Student: The target is the bacterial large ribosomal subunit protein uL29: MKKSQRKEIKEKTFEELQADGRNLRQELLHLRLQQASAQLEKSARLNTLRRDIARIETRLSQIRISKAAAPAQTAG

The starting nanobody, numbered sequentially like the target, is: QVQLVESGGGSVQAGGSLRLSCAASGQYSLIQVFGWFRQAPGKEREGVAALKKSDGSTYYADSVKGRFTVSLDNAKNTVYLQMNSLKPEDTALYYCAAKFSDLFNPLDEERYSYWGQGTQVTVSA

Predicted complex (target, then binder):
Amino acid sequence: MKKSQRKEIKEKTFEELQADGRNLRQELLHLRLQQASAQLEKSARLNTLRRDIARIETRLSQIRISKAAAPAQTAG
Amino acid sequence: QVQLVESGGGSVQAGGSLRLSCAASGQYSLIQVFGWFRQAPGKEREGVAALKKSDGSTYYADSVKGRFTVSLDNAKNTVYLQMNSLKPEDTALYYCAAKFSDLFNPLDEERYSYWGQGTQVTVSA
Repeated sequence: MKKSQRKEIKEKTFEELQADGRNLRQELLHLRLQQASAQLEKSARLNTLRRDIARIETRLSQIRISKAAAPAQTAG
Repeated sequence: QVQLVESGGGSVQAGGSLRLSCAASGQYSLIQVFGWFRQAPGKEREGVAALKKSDGSTYYADSVKGRFTVSLDNAKNTVYLQMNSLKPEDTALYYCAAKFSDLFNPLDEERYSYWGQGTQVTVSA
């Protein structure tokens, strides 16, 4: 993943990344249905999509861990 | 699900203009970026132009800057590619594409999940 791509993910808020994750998972579902019906012969897009989802989930997890390390913010 | 249907292709003499249309249907509200791509005979498909729906930002390949304009009519769920000052090297099969995320390079075809069938543009000398 390019340096500019990592920067884009770091600059998004938790809520924006959650929305991106939901949107990409809808794309993944659609492509997996195409693959199951033999309409998708090359799966390079599936692989890129899976990697992007994983990058988003990794960032979301990092933010959750950071917030958990500051318990006064969660005791609200 | 998203369906994309291109139209407006044809033959034109060098220096001429064409306007391509791409009608989008299905889950239109989830689309975040539209892209135009082209593939000339014997060449790899390349990004031409893109538009981010959220802020209207446009992106162009260097080879078409100043000649091509991408635009969106949100009321008609249609994206357009206005191609002016056409050259023979613009001859290609032109594809409309869409994706649900505004992340990453909008001209990167690997990140587009939804594609039209393509419309042919032929520019004679």

Tutor: All structures and changes in binding here are predictions, not measurements.

Student: The binder's Lys99, in CDR3, only grazes target Glu27. Tell me what Lys99Tyr does to affinity.

Tutor: The prediction is that it lowers it, so the starting design remains our baseline. No reliable pose emerges, and so faint a contact doesn't explain why.

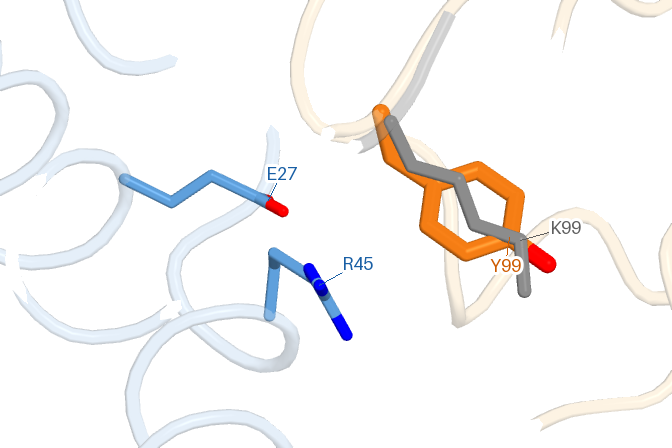
Lys99Tyr near target Glu27 and Arg45, with the old side chain gray, the new one orange and target residues blue. Throughout, dashed lines are the polar contacts of just the one model drawn; the discussion ignores those that don't recur across predictions.

Student: In CDR3, Ser101 rests on target Leu24, Phe104 on Gln5, Ile9 and Asp52, and Tyr114 on Glu27 and His30, while Arg111 salt-bridges Asp52. Would Ser101Val, Phe104Asn, Arg111Ala and Tyr114Asn together make the binder better?

Tutor: Probably not; it looks worse, with no dependable pose. Losing two aromatic rings may remove too much packing, but no single substitution can be blamed.

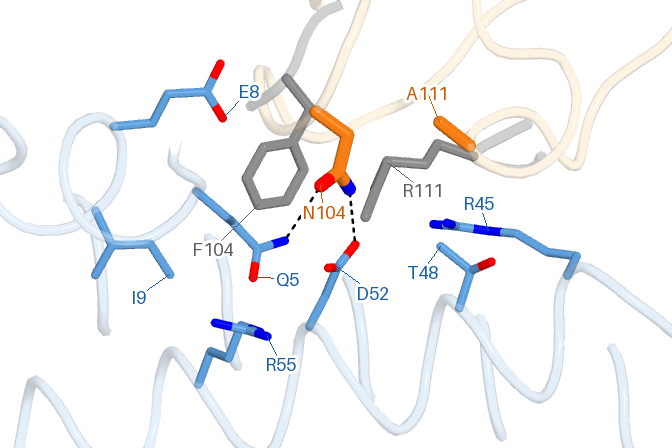
Phe104Asn and Arg111Ala near target Gln5, Ile9, Asp52 and Arg55.

Student: Phe100 and Ser113 hydrogen-bond to target Glu27, Ser101 touches Leu24, and Leu103 lies against Glu8, Lys12, Asp20 and Ile56. Does combining Phe100Glu, Ser101Asp, Leu103Ile and Ser113Asp make the association less stable?

Tutor: Yes, the predicted association becomes less stable, and the pose is uncertain. The added carboxylates may be repelled by target Asp20 and Glu27.

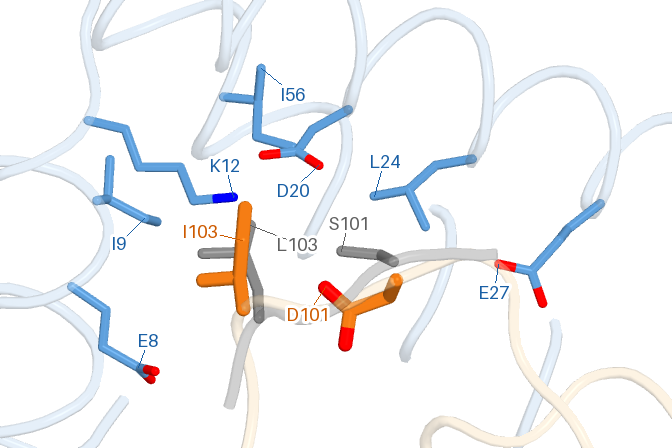
Leu103Ile and Ser101Asp overlaid on the baseline pose, near target Asp20, Leu24, Glu27 and Ile56.

Student: Glu110 in CDR3 brushes target Arg45 and Thr48. Does the Glu110Arg variant enhance binding?

Tutor: No, predicted binding is essentially unaltered, so the baseline stays. Arginine brushes the same residues, suggesting that charge matters little here.

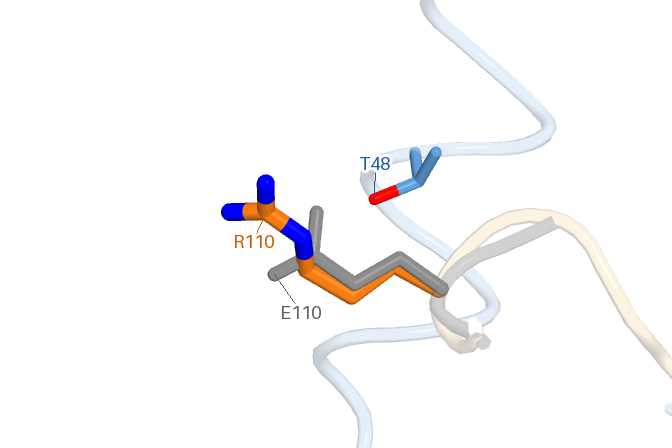
Glu110Arg beside target Thr48.

Student: Tyr28 in CDR1 has no lasting contact with the target. Verdict on Tyr28Phe?

Tutor: Predicted neutral, and not kept. Phenylalanine makes no steady contact either, so the hydroxyl seems dispensable.

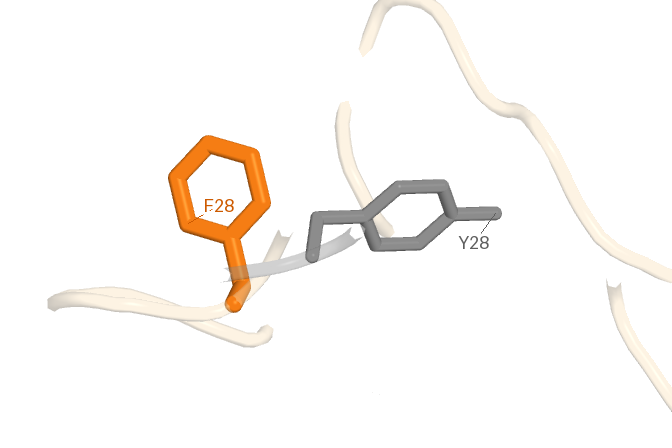
Tyr28Phe, with no target residue close enough to show.

Student: Its neighbor Gln27 just reaches target Gln26. Is the Gln27His variant predicted to bind more strongly?

Tutor: Yes, it appears to bind more strongly, and becomes the baseline. His27 packs against target His30 and hydrogen-bonds to it, as a flat, polar ring can. The binder's Gln1 and Val2 also gain contacts with target Gln34, and Tyr114 bonds to the backbone of target Glu27. The ring may steady this whole edge of the interface.

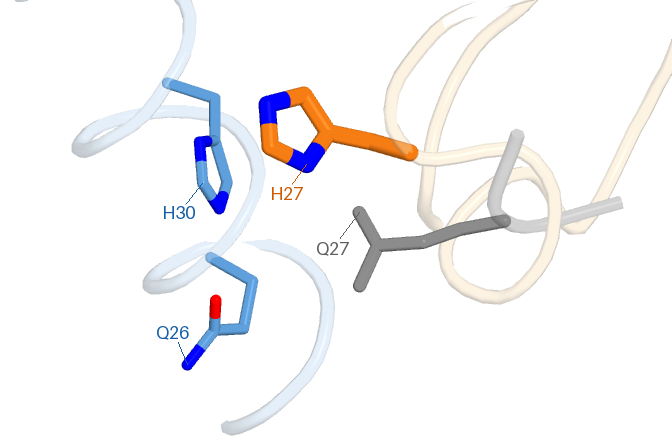
Gln27His beside target Gln26 and His30.

Student: Gln32, also in CDR1, skims target Asn23. Tell me what Gln32Lys does to affinity.

Tutor: It leaves predicted affinity about unchanged, and the baseline holds. Lysine also just skims Asn23; His27 loses its hydrogen bond to target His30, at no evident cost.

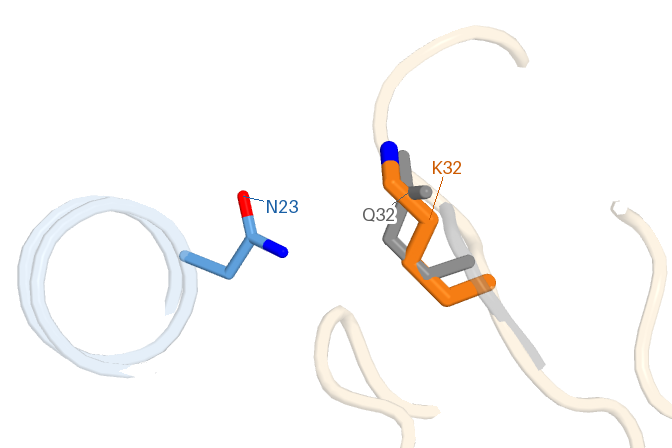
Gln32Lys beside target Asn23.

Student: Asn105 in CDR3 makes no steady target contact. Would Asn105Tyr make the binder better?

Tutor: Probably not; it looks worse. Tyrosine hardly reaches target Glu8. Ser101 gains a hydrogen bond to target Asp20 and Leu103 meets Ile9, but Val2 and Tyr114 lose contacts with Gln34. The bulky ring may shift how the binder sits.

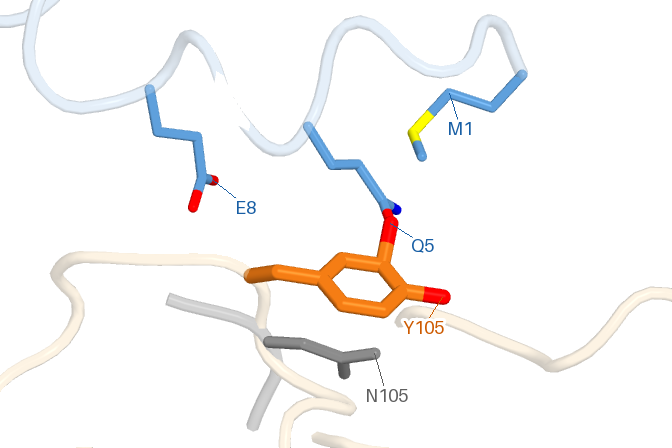
Asn105Tyr near target Met1, Gln5 and Glu8.

Student: Arg111 packs against target Thr48 and salt-bridges Asp52, close to Arg55. Does Arg111Gln make the association less stable?

Tutor: No, the modelled association becomes more stable, giving a new baseline. Gln111 has a backbone hydrogen bond with target Arg45, Leu103 gains packing on Leu24, and the binder's Asp108 salt-bridges Lys2. Removing a positive charge near Arg55 plausibly outweighs the lost bridge to Asp52.

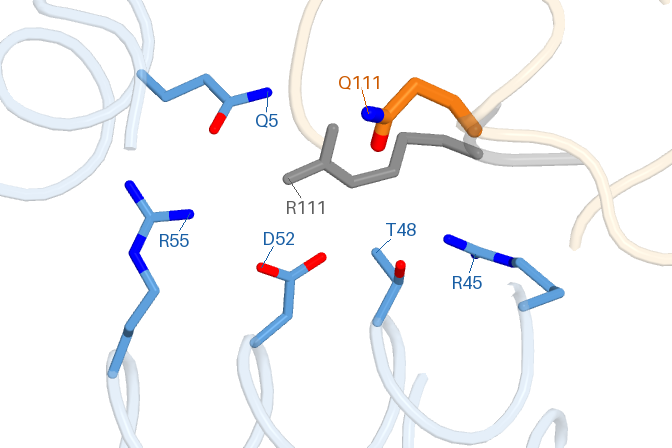
Arg111Gln near target Arg45, Thr48, Asp52 and Arg55.

Student: Phe104 packs against target Gln5, Ile9 and Asp52, with a backbone hydrogen bond to Glu8. Does the Phe104Leu variant enhance binding?

Tutor: No, it sharply reduces predicted binding, leaving no trustworthy pose. Leucine is still hydrophobic, so this site probably needs the ring's size or flat shape.

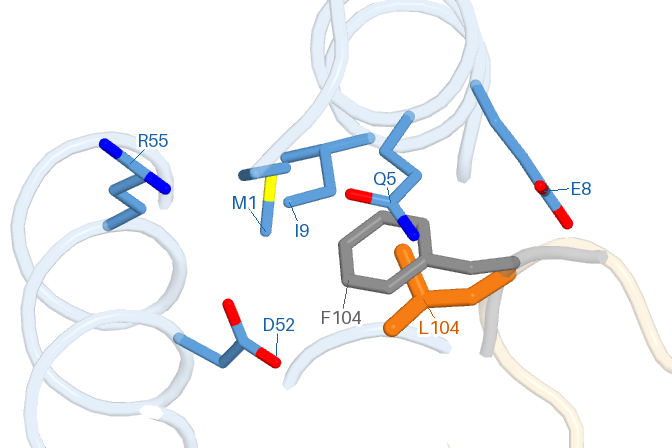
Phe104Leu near target Gln5, Glu8, Ile9 and Asp52.

Student: Asp102 in CDR3 salt-bridges target Lys12 but sits near Asp20. Verdict on Asp102Asn?

Tutor: Neutral in the prediction, so the baseline is unchanged. Asparagine only grazes target Glu8 and Asp20. The lost attraction and the relieved repulsion may cancel.

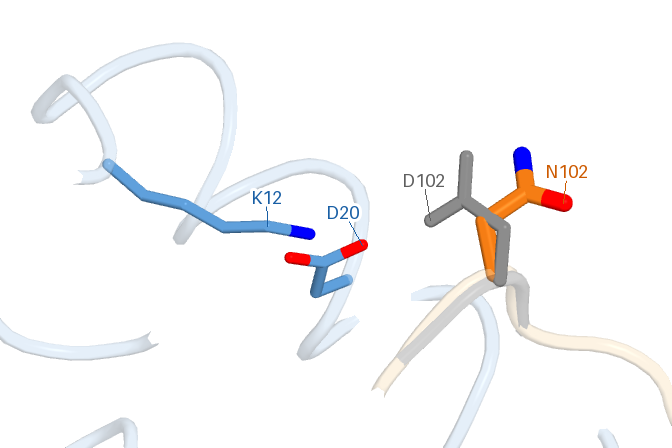
Asp102Asn near target Lys12 and Asp20.

Student: His27 bonds to target His30, Phe100 covers Gln26, Glu27 and His30, Leu103 meets Lys12, Asp20, Leu24 and Ile56, and Glu110 has a backbone bond with Arg45. Is a variant with His27Trp, Phe100Asp, Leu103Gln and Glu110Gln predicted to bind more strongly?

Tutor: No, it appears to bind far more weakly, without a settled pose. Making Phe100 and Leu103 polar could undo central packing, though the effects can't be separated.

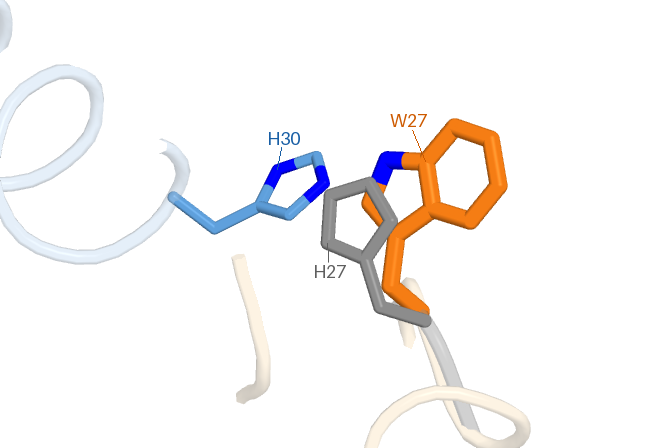
His27Trp overlaid on the baseline pose, beside target His30.

Student: Gln32 skims target Asn23, Asp102 pairs with Lys12, Glu110 has its backbone bond with Arg45, and Pro106 in CDR3 has no steady contact. Tell me what Gln32Lys, Asp102Asn, Pro106Leu and Glu110Gly together do to affinity.

Tutor: They raise the predicted affinity, and all enter the baseline. Gly110 keeps the backbone bond, Leu106 makes no steady contact, and Lys32 and Asn102 touch only lightly. The salt bridges to target Lys12 and Lys2 disappear, as does Phe100's bond to Asn23, so the contacts don't explain the gain. The first two substitutions were neutral alone; the other two might let the loop settle differently, but neither is isolated.

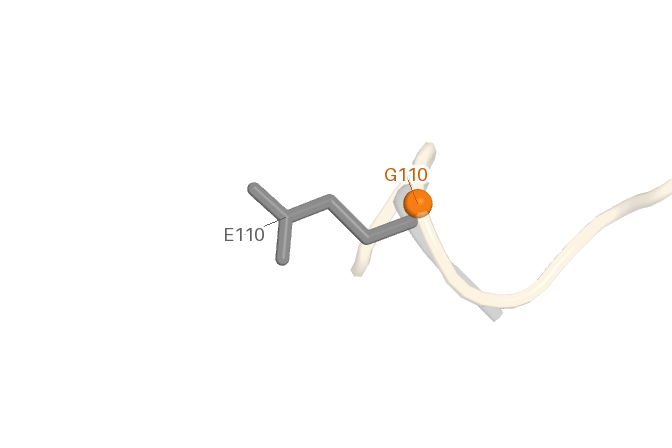
Glu110Gly, with no target residue close enough to show.

Student: His27 engages target His30, Gly110 bonds to Arg45, and Tyr28 and Asn105 lack steady contacts. Would His27Gln, Tyr28Phe, Asn105Gly and Gly110Glu make the binder better?

Tutor: Probably not; it looks much worse, although Glu110 salt-bridges target Lys2. Gln27 keeps the hydrogen bond to His30 but not the packing. Leu103 trades target Leu24 for Glu8, and Tyr114 loses its packing on Glu27. That lost packing may matter more than the new charge pair.

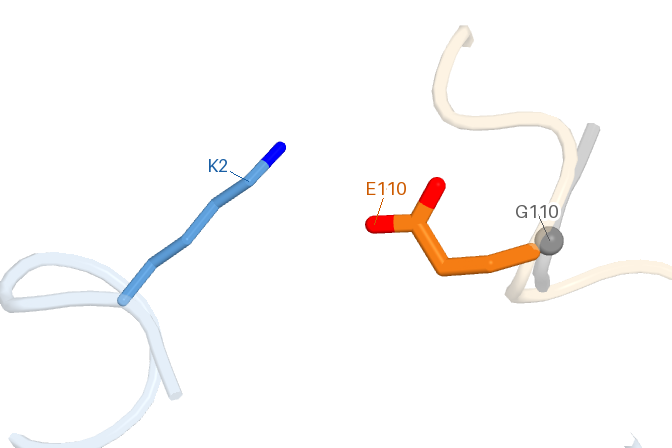
Gly110Glu beside target Lys2.

Student: Phe104 now lies against target Gln5, Glu8 and Ile9. Does Phe104Thr make the association less stable?

Tutor: Yes, the computed association becomes far less stable, with no credible pose. Small, polar threonine presumably cannot cover the ring's surface, which fits the leucine result.

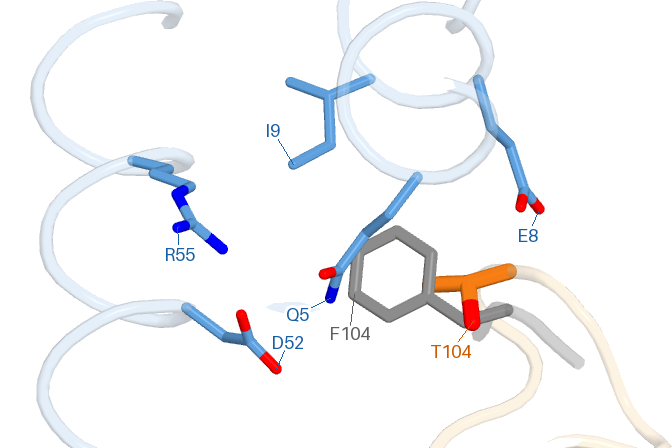
Phe104Thr near target Gln5, Glu8, Ile9 and Asp52.

Student: Tyr114 packs against target Glu27, Leu31 and Gln34, and hydrogen-bonds to the backbone of the first two. Does the Tyr114Met variant enhance binding?

Tutor: No, it reduces predicted binding. Methionine packs only against target His30, while Gln1 and His27 lose hydrogen bonds to target Ser37 and His30. Tyrosine's combination of a ring and a hydroxyl probably anchors this region.

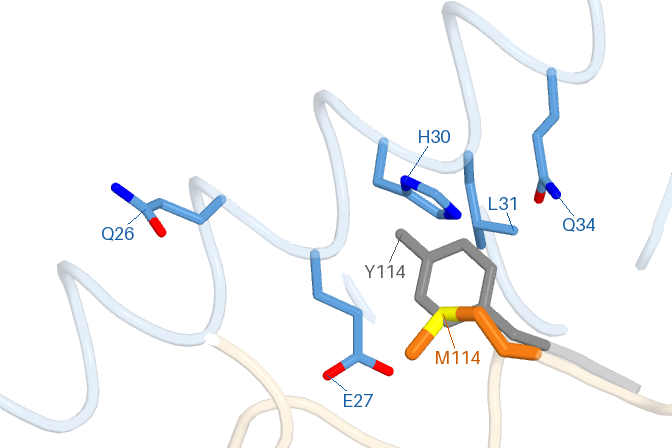
Tyr114Met near target Glu27, His30, Leu31 and Gln34.

Student: In CDR1, His27 engages target His30, Leu30 brushes Gln26 and His30, and Val33 has no steady contact; in CDR3, Gly110 bonds to Arg45. Verdict on His27Gln, Leu30Ser, Val33Ala and Gly110Glu together?

Tutor: Strongly detrimental, by prediction. Gln27 and Glu110 keep those contacts and Ser30 hydrogen-bonds to target Gln26, but Gln1 and Val2 lose their hold on Gln34 and Ser37. Both designs restoring Gln27 and Glu110 fare poorly, which hints at a shared cause without isolating it.

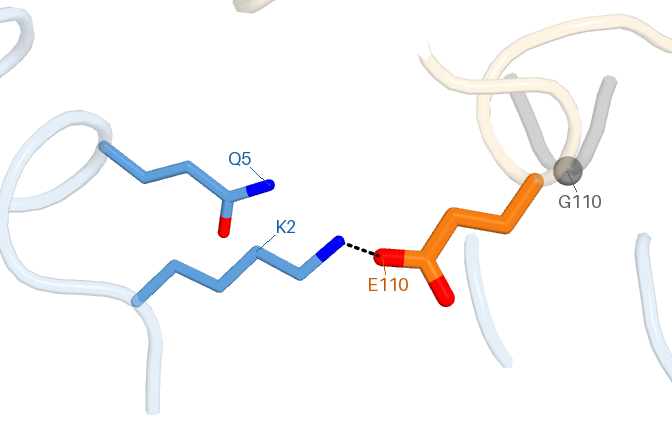
Gly110Glu near target Lys2 and Gln5.

Student: Leu30 lightly touches target Gln26 and His30, and Tyr112 in CDR3 grazes Arg45. Leu103 rests on Lys12, Asp20 and Leu24, and Tyr114 on Glu27, Leu31 and Gln34. Is a variant with Leu30Ile, Leu103Asn, Tyr112Phe and Tyr114Lys predicted to bind more strongly?

Tutor: No, it appears to bind much more weakly, and no reliable pose forms. Stripping the packing at 103 and 114 is a plausible cause, though the other substitutions may contribute.

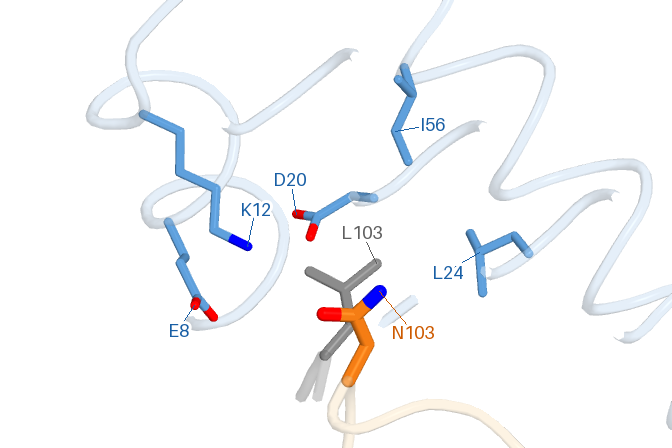
Leu103Asn near target Lys12, Asp20, Leu24 and Ile56.

Student: Tyr112 makes just that faint contact with target Arg45. Tell me what Tyr112Glu alone does to affinity.

Tutor: It greatly lowers predicted affinity, and the pose becomes uncertain. The faint contact doesn't explain this. Tyrosine may support the CDR3 loop, or glutamate may be repelled by target Glu27.

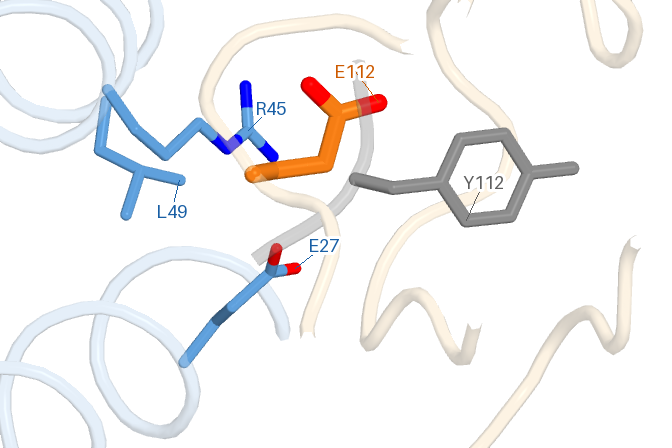
Tyr112Glu overlaid on the baseline pose, near target Glu27, Arg45 and Leu49.

Student: Which design is best overall?

Tutor: The current baseline, carrying Gln27His, Gln32Lys, Asp102Asn, Pro106Leu, Glu110Gly and Arg111Gln. It has a confidently modelled interface and is predicted to bind far better than the start: QVQLVESGGGSVQAGGSLRLSCAASGHYSLIKVFGWFRQAPGKEREGVAALKKSDGSTYYADSVKGRFTVSLDNAKNTVYLQMNSLKPEDTALYYCAAKFSNLFNLLDEGQYSYWGQGTQVTVSA

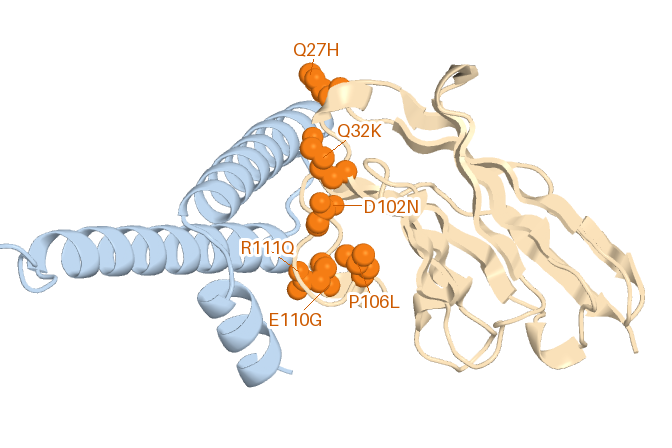
The final complex, with the target pale blue, the binder pale orange and the changed side chains as orange spheres.

Student: What does this target want from a binder?

Tutor: The predictions favor CDR3 packing against its helices. The clearest needs are Phe104, a large flat ring against target Gln5, Glu8 and Ile9, and Tyr114, a hydrogen-bonding ring against Glu27, Leu31 and Gln34. Tyr112 is worth keeping despite its faint contact. Hydrophobic Phe100, over target Gln26, Glu27 and His30, and Leu103, against Leu24, also look important, as does Ser113 bonding to Glu27 and Arg45, though these were changed only in combinations.

At the edges, the predictions favor histidine at 27 against target His30, with the binder's N-terminus meeting Gln34 and Ser37, and neutral glutamine over arginine at 111. They disfavor shrinking the aromatic anchors, putting tyrosine at 99 or 105, and probably adding acids near target Asp20 and Glu27. Salt bridges appear expendable here, especially when a like charge sits next to the partner.